# Mutating a minibinder against the metal binding domain of Ada

The target is the metal binding domain of Ada from Roseobacteraceae.

Target sequence: MTHPNRVQPDGTFLATPARGMLMGNRGVLHRDGVIGLARWKHRNWVCCEVSFRGRHRAIMPQGRWTALFFLDEAVAMAAGHRPCGQCRRNDYLAFAQAWEGAFGKWPGPRSADAILHGARAQPGGHMLRCHRAEARTLPHGAMFRTGGSDFLVVDGAARPYAPEGYGQPVALPEGRVDVLTAPPMCAVLLTGYRPRLHPSASGQVAAQRSDRTDASGVPPPAG

Starting binder: DDDDDEEEINSLTVEANTSMLALIVSNQKGDAKEASKAIKKAKKIAKKVDKFLAKKDDDDDDDDDDIEDLKAALKLVKGLIKRIEKKLKKMKKS

A model of the two together, with the target as the first chain:
């Protein structure tokens, strides 16, 4: 059974068999194994390794926070999540350093989360914000929407987003677009912070699980 | 009345956050003209937010999270303006 716990770049939840590279939480969002209408219950949104120290985390244990999944870190950042300071310690430190480069001082995770929440969450609602900006000004790793489709900025181009991965690169649009990655996250990206991207975001061969080939040596089907 | 405030808080927060990005982008490019333009726009938005927040203080607000978020955005924008103005001043002296 596929739960609606795949977070899209706009922060909405989707039920899809597509697997993400990272996970996070926004508190206890489910009741009796069913996710309700709430999209967050706290303001400290991090993105974590799916498997930490060889252990796989439970998806929706009763009385515990609801596991959310992201295709990659660019999606997580667009949805308002920053690196976890425990399981992603080195990325957390890099994020803090990038923040300091952008804004002059890393204010600590609690203060940063408050700033991020004000930039990402609409008042009184369960929706995330977007903002208008010139597409050509967006940093590597930022995500935006135009024409009803979501895109990742990578290597000076845009790649269409789908829950399964990114498509072929296209030219960045002329003019202003709806940017899904909140401004302070964009500022972090502009310093050169490089989010962990799904392999489909590059011209690299998507050898995601090359060591998972069957006994014949044939890679698993793309999928 | 509360719906009107929610819409204005939302609008001001969006303006503050887009100003933040414009300031960062123009500063990274090192384009003094664009940075000055971004500062001018950001100062106008900061003034609008200051005026709105002064009104909310008179309303004897509790600790509304949306108001606190707007205050945090404003503080960040004001800090960026000061940092970039300093940088522009140094560029003119060289």
């Amino acid at each position: 059974m596929t739960h609606p716990n795949r977070v899209q770049p706009d922060g909405t939840f989707l039920a899809t068999p597509a697997r993400g590279m990272l996970m996070g939480n926004r508190g206890v969002l489910h009741r009796d194994g069913v996710i309700g209408l709430a999209r967050w219950k706290h303001r400290n949104w991090v993105c974590c390794e799916v498997s930490f120290r060889g252990r796989h985390r439970a998806i929706m244990p009763q009385g515990r926070w609801t596991a959310l999944f992201f295709l990659d870190e660019a999606v997580a950042m667009a949805a308002g999540h920053r690196p976890c300071g425990q399981c992603r310690r080195n990325d957390y430190l890099a994020f803090a350093q990038a923040w300091e480069g952008a804004f002059g001082k890393w204010p600590g995770p609690r203060s940063a989360d408050a700033i991020l929440h004000g930039a990402r969450a609409q008042p009184g609602g369960h929706m995330l914000r977007c903002h208008r900006a010139e597409a050509r000004t967006l940093p590597h790793g930022a995500m935006f929407r135009t024409g009803g489709s979501d895109f990742l900025v990578v290597d000076g181009a845009a790649r269409p987003y789908a829950p399964e991965g990114y498509g072929q690169p296209v030219a960045l649009p002329e003019g202003r677009v709806d940017v899904l990655t909140a401004p302070p996250m964009c500022a972090v990206l502009l310093t050169g912070y490089r989010p962990r991207l799904h392999p489909s975001a590059s011209g690299q061969v998507a050898a995601q699980r090359s060591d998972r080939t069957d006994a014949s040596g044939v890679p698993p089907p793309a999928g | 009345d509360d719906d009107d405030d929610e819409e204005e808080i939302n609008s001001l927060t969006v303006e503050a956050n887009t100003s933040m990005l414009a300031l960062i982008v123009s500063n990274q490019k090192g384009d003094a003209k664009e940075a000055s333009k971004a500062i001018k726009k950001a100062k106008k938005i900061a003034k609008k937010v200051d005026k709105f927040l002064a009104k909310k203080d008179d309303d004897d607000d509790d600790d509304d999270d949306d108001i606190e978020d707007l205050k945090a955005a404003l503080k960040l924008v004001k800090g960026l303006i000061k940092r970039i103005e300093k940088k522009l001043k140094k560029m003119k002296k060289s």

All structures and binding effects here are computational predictions, not experimental measurements.

## Round 1: Asn10Met

In the binder's first helix, Asn10 touches the target's Pro123 and hydrogen-bonds to its Arg129. What happens with methionine there?

Result: Predicted binding is much weaker, and the binder cannot be placed reliably. Losing the polar side chain beside Arg129 may contribute.

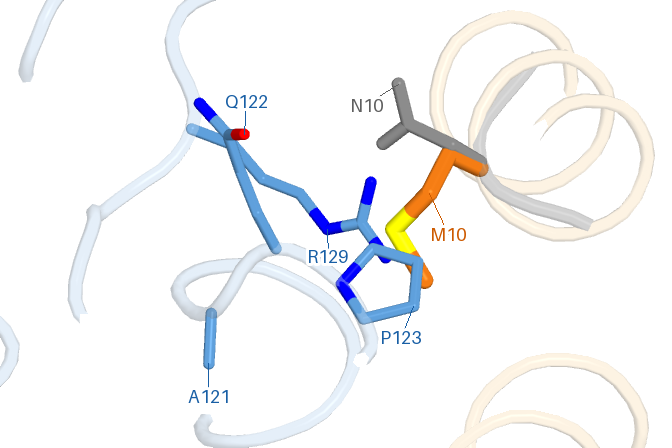
Asn10Met, overlaid on the parent's pose near Pro123 and Arg129, with the old side chain gray, the new one orange and target residues blue. In every panel, a dashed line is a polar contact in that particular model; the discussion ignores those that don't recur across predictions.

## Round 2: Leu80Thr

Leu80, in the binder's third helix, rests against the target's Phe103. How does the smaller threonine compare?

Result: Predicted binding is much stronger, making this the new parent. Thr80 only grazes Phe103, while binder Leu21 replaces Ile24 against target Ala187. Less bulk may let the helices settle differently, though the contacts do not explain so large a gain.

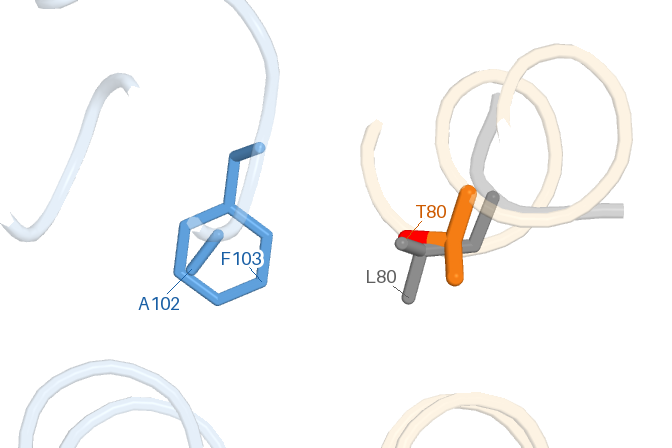
Leu80Thr beside target Ala102 and Phe103.

## Round 3: Asn10Trp

What if tryptophan takes Asn10's place against the target's Pro123 and Arg129?

Result: The variant is expected to be a weaker binder. Trp10 spreads over target Ala121, Gln122, Pro123 and Arg129 but makes no hydrogen bond. The extra surface apparently cannot compensate.

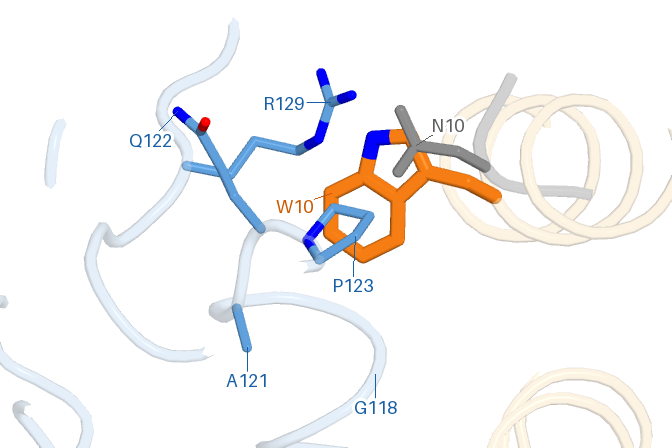
Asn10Trp near target Gln122, Pro123 and Arg129.

## Round 4: Leu21Gly

Leu21, in the first helix, contacts the target's His131, Pro183, Cys186 and Ala187. What does removing its side chain do?

Result: Predicted binding becomes much weaker. Gly21 only brushes Pro183. The mutation probably empties a hydrophobic patch, and glycine may also loosen the helix.

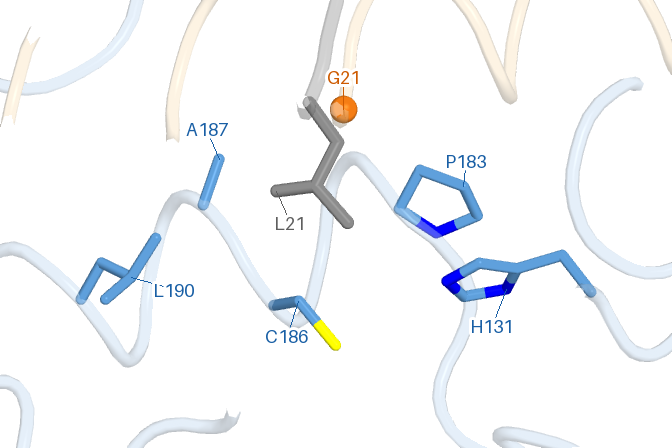
Leu21Gly among target His131, Pro183, Cys186 and Ala187.

## Round 5: Met20Phe, Leu21Arg, Leu76Phe

Met20 lies against the target's Phe103, Pro183 and Pro184, with Leu21 alongside and the third helix's Leu76 also on Phe103. How do two aromatics and an arginine fare here?

Result: Much weaker binding is predicted, with no dependable placement. Crowding or a buried charge could be responsible, but the mutations cannot be separated.

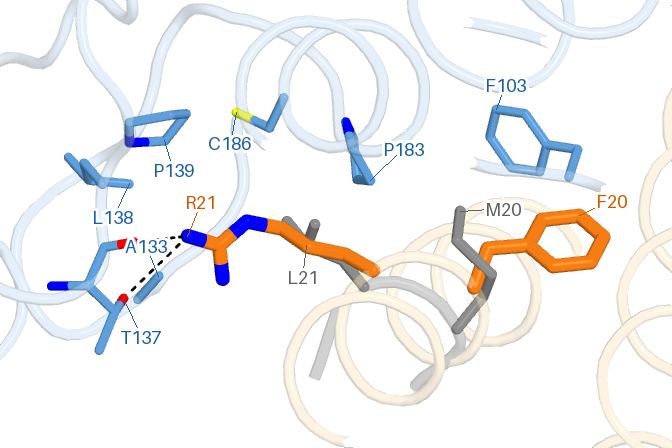
Leu21Arg and Met20Phe near target Phe103, Pro183 and Cys186.

## Round 6: Leu21Met, Asp65Tyr, Arg83Glu

Leu21 covers its hydrophobic patch, Asp65 grazes target Arg43, and Arg83 touches target Phe103 and hydrogen-bonds to the backbone of Ala102. What comes of changing all three?

Result: This is expected to be a much weaker binder. Tyr65's backbone hydrogen-bonds to Arg43, but Met21 loses Cys186 and Ala187, and Glu83 loses the Ala102 bond. Either loss could matter.

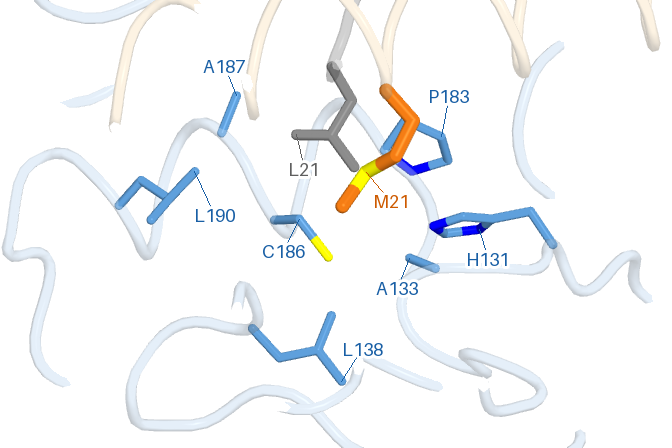
Leu21Met near target His131, Pro183, Cys186 and Ala187.

## Round 7: Asn10Ser, Val14Ala, Asp69Leu

Asn10 and Val14 both meet target Arg129, while Asp69, in the third helix, touches target Gly118 and forms a salt bridge with Arg43. What follows from shrinking the first two and making the third nonpolar?

Result: Predicted binding is stronger, and this becomes the parent. Ser10 hydrogen-bonds to Arg129 through both side chain and backbone, while Ala14 hardly reaches it. Leu69 nestles against Arg43, Ala114, His117 and Gly118, and binder Glu68 picks up the salt bridge. Adding packing while keeping a charge pair plausibly helps, though no mutation can be credited alone.

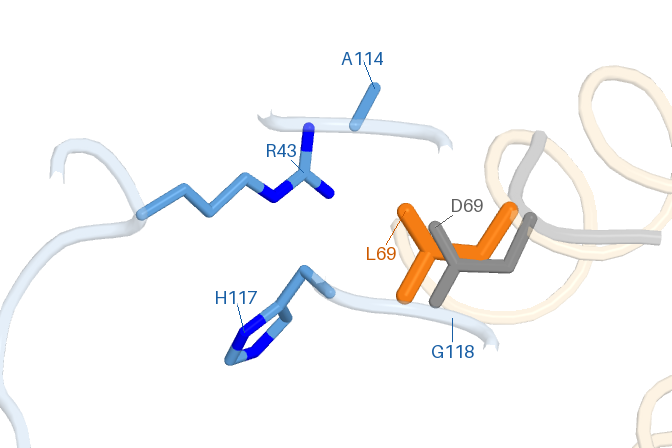
Asp69Leu among target Arg43, Ala114, His117 and Gly118.

## Round 8: Met20Lys, Leu21Phe, Arg83Lys

Met20 and Leu21 flank target Pro183, and Arg83 now lies along target Phe103 and Gly104. What do two lysines and a phenylalanine do?

Result: Predicted binding is much weaker, and the model finds no convincing arrangement. A charge among nonpolar residues at position 20 is one possible cause, and a rigid ring at 21 another.

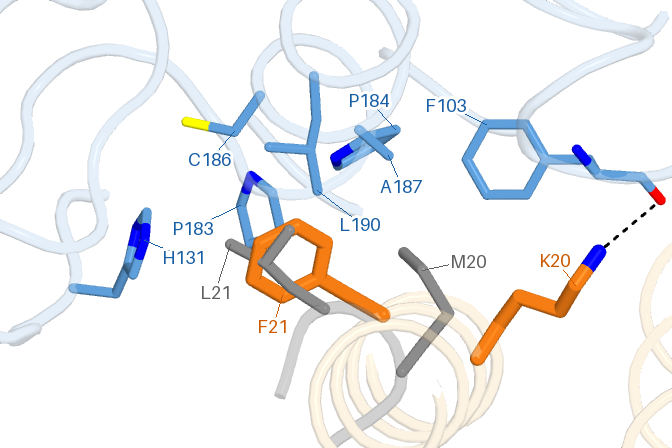
Leu21Phe and Met20Lys near target Phe103, Pro183 and Ala187.

## Round 9: Met20Trp

How does tryptophan alone compare with Met20 against the target's Phe103, Pro183 and Pro184?

Result: A much weaker binder is expected. Trp20 trades Pro183 for Ala187, while binder Ile24 loses target Phe103 and Leu76 loses target Ile115. The bulky ring seems to displace its neighbors where flexible methionine fits.

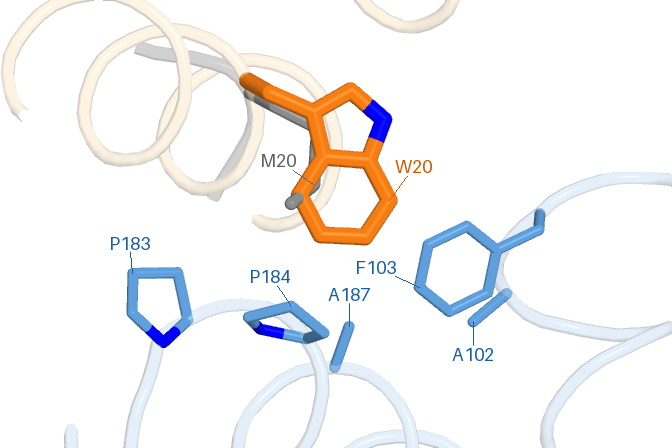
Met20Trp near target Phe103, Pro183, Pro184 and Ala187.

## Round 10: Ser10Ala, Thr18Leu, Leu69Asn

Ser10 bonds to target Arg129, Thr18 skims target His131 and Pro183, and Leu69 sits between target Arg43 and Gly118. Where do these three swaps lead?

Result: Predicted binding is weaker. Leu18 contacts His131, but Ala10 keeps only the backbone bond to Arg129. Asn69 hydrogen-bonds to Arg43 yet loses Ala114 and His117. These losses probably outweigh the gains.

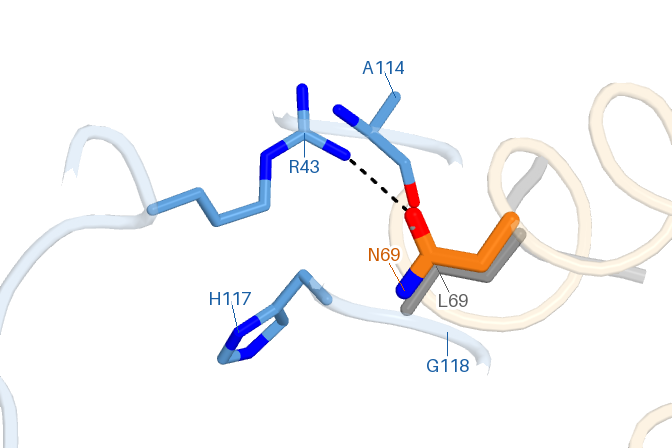
Leu69Asn near target Arg43, Ala114, His117 and Gly118.

## Round 11: Gly79Ser

Gly79, in the third helix, has no consistent target contact. Does serine make a difference?

Result: Predicted binding is essentially unchanged, so the parent stays. Ser79 hydrogen-bonds to the backbone of target Phe103, perhaps just replacing a bond to water.

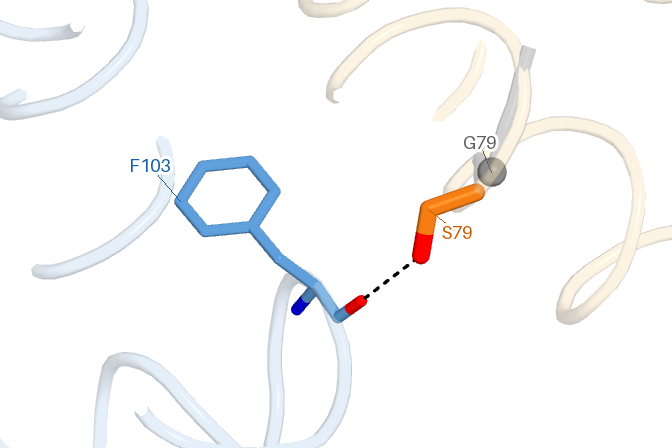
Gly79Ser beside target Phe103.

## Round 12: Ser10Asn, Leu69Asp, Thr80Leu

Ser10 meets target Arg129, Leu69 meets target Arg43, Ala114, His117 and Gly118, and Thr80 grazes target Phe103. What if all three revert?

Result: Predicted binding turns much weaker. Asn10 lacks the backbone bond, Asp69 regains the salt bridge but loses Ala114 and His117, and Leu80 presses on Phe103 again. Only Val14Ala remains of the earlier changes, so it appears insufficient alone.

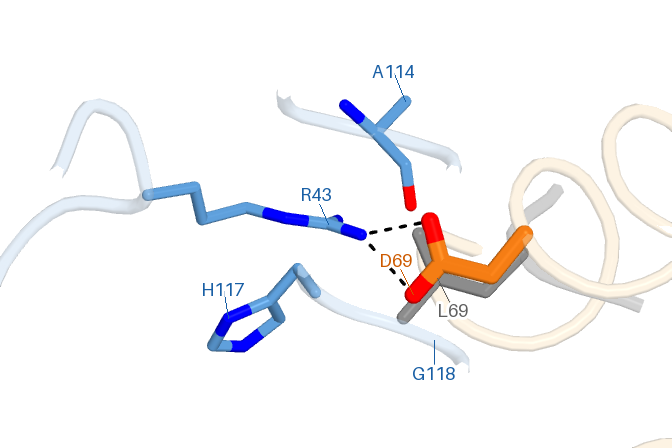
Leu69Asp near target Arg43, Ala114, His117 and Gly118.

## Round 13: Lys55Arg

Lys55, in the binder's second helix, makes no regular contact with the target. What does arginine change?

Result: Predicted binding stays about level, and the parent is kept. Arg55 preserves the charge and likewise stays off the interface, which probably explains this.

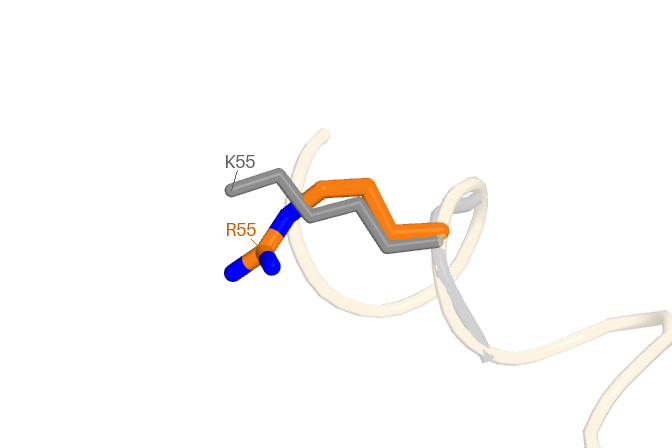
Lys55Arg, with no target residue close enough to draw.

## Round 14: Glu6Asp, Asn17Asp, Leu69Ala

Glu6 touches target Pro123, Asn17 touches target Ala119 and Pro183, and Leu69 spans the patch beside target Arg43. How do two aspartates and an alanine perform?

Result: The design is expected to bind more weakly. Asp6 loses Pro123, and Ala69 only brushes Gly118. Asp17 keeps its contacts but puts a charge against nonpolar residues. Each could contribute.

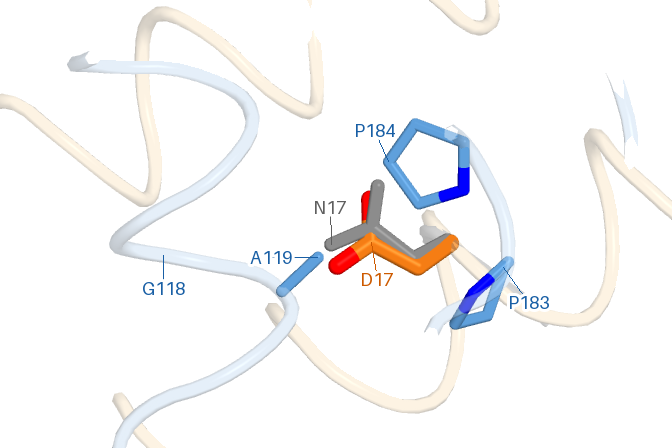
Asn17Asp near target Ala119 and Pro183.

## Round 15: Ser10Tyr, Ile24Tyr, Leu69His

Ser10 bonds to target Arg129, Ile24 leans on target Phe103, and Leu69 reaches from target Arg43 to Ala114. What happens with a ring at each?

Result: Weaker binding is predicted. Tyr10 retains the backbone bond but not the side-chain one, and Tyr24 shifts to target Ala102, Ala187 and Leu190. His69 hydrogen-bonds to Arg43 but misses Ala114. The rings may fit less closely.

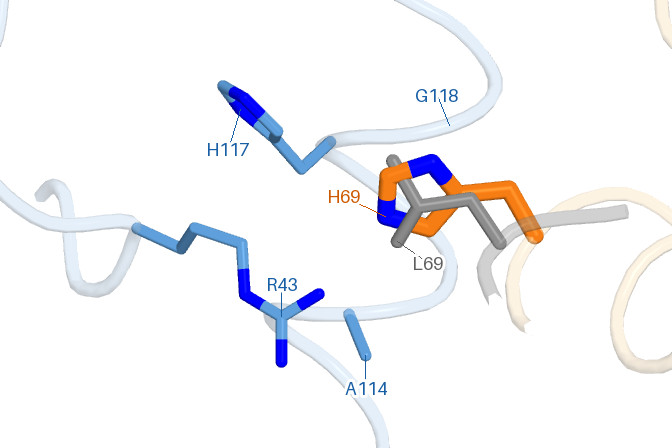
Leu69His near target Arg43, Ala114, His117 and Gly118.

## Round 16: Thr13Pro, Leu21Gly, Arg83Glu

Thr13 touches target Gly118, Leu21 covers target Pro183, Cys186 and Ala187, and Arg83 lines target Phe103 and Gly104. What is the combined effect of replacing them?

Result: Predicted binding is much weaker, with no trustworthy placement. Leu21Gly was already costly alone, and proline probably disrupts the first helix further.

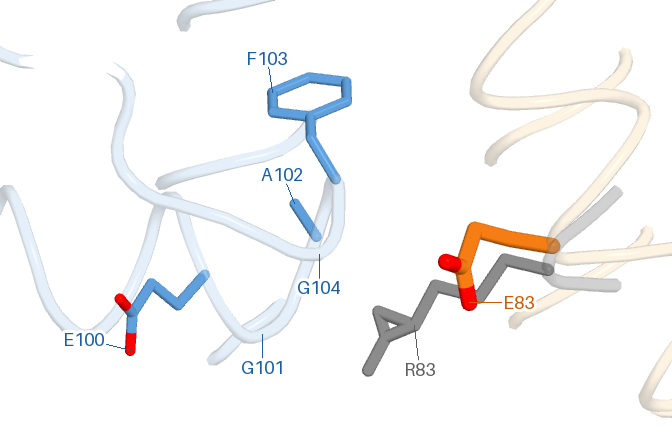
Arg83Glu near target Ala102, Phe103 and Gly104.

## What this target wants from a binder

The best design comes from round 7 and carries Asn10Ser, Val14Ala, Asp69Leu and Leu80Thr. Its interface is modelled with confidence, and its predicted binding is much stronger than the starting binder's.

Final binder: DDDDDEEEISSLTAEANTSMLALIVSNQKGDAKEASKAIKKAKKIAKKVDKFLAKKDDDDDDDDDDIELLKAALKLVKGTIKRIEKKLKKMKKS

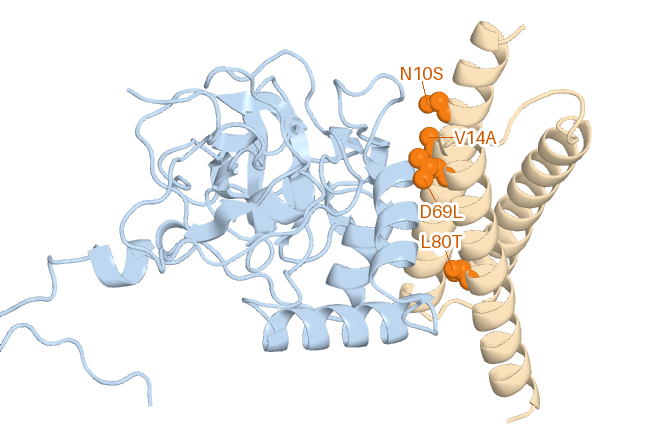
The final complex, with the target pale blue, the binder pale orange and the mutated side chains as orange spheres.

The predictions favor medium-sized hydrophobic side chains in the first helix: Met20 against the target's Phe103, Pro183 and Pro184, and Leu21 against its Pro183, Cys186 and Ala187. Binder Ile24, Leu76 and Arg83 also surround Phe103, although none was tested alone. At nearby position 80, threonine is clearly preferred to leucine.

Elsewhere, the predictions lean toward a small polar residue at 10 that hydrogen-bonds to target Arg129, and leucine at 69 against target Ala114, His117 and Gly118, with binder Asp65 and Glu68 pairing with target Arg43. Both serine and leucine arrived in a combination, so their separate value is uncertain.

The predictions argue against methionine or tryptophan at 10, tryptophan at 20 and glycine at 21. Combinations putting a charge at 20 or 21 also fare poorly, and an extra contact or hydrogen bond does not by itself ensure stronger predicted binding.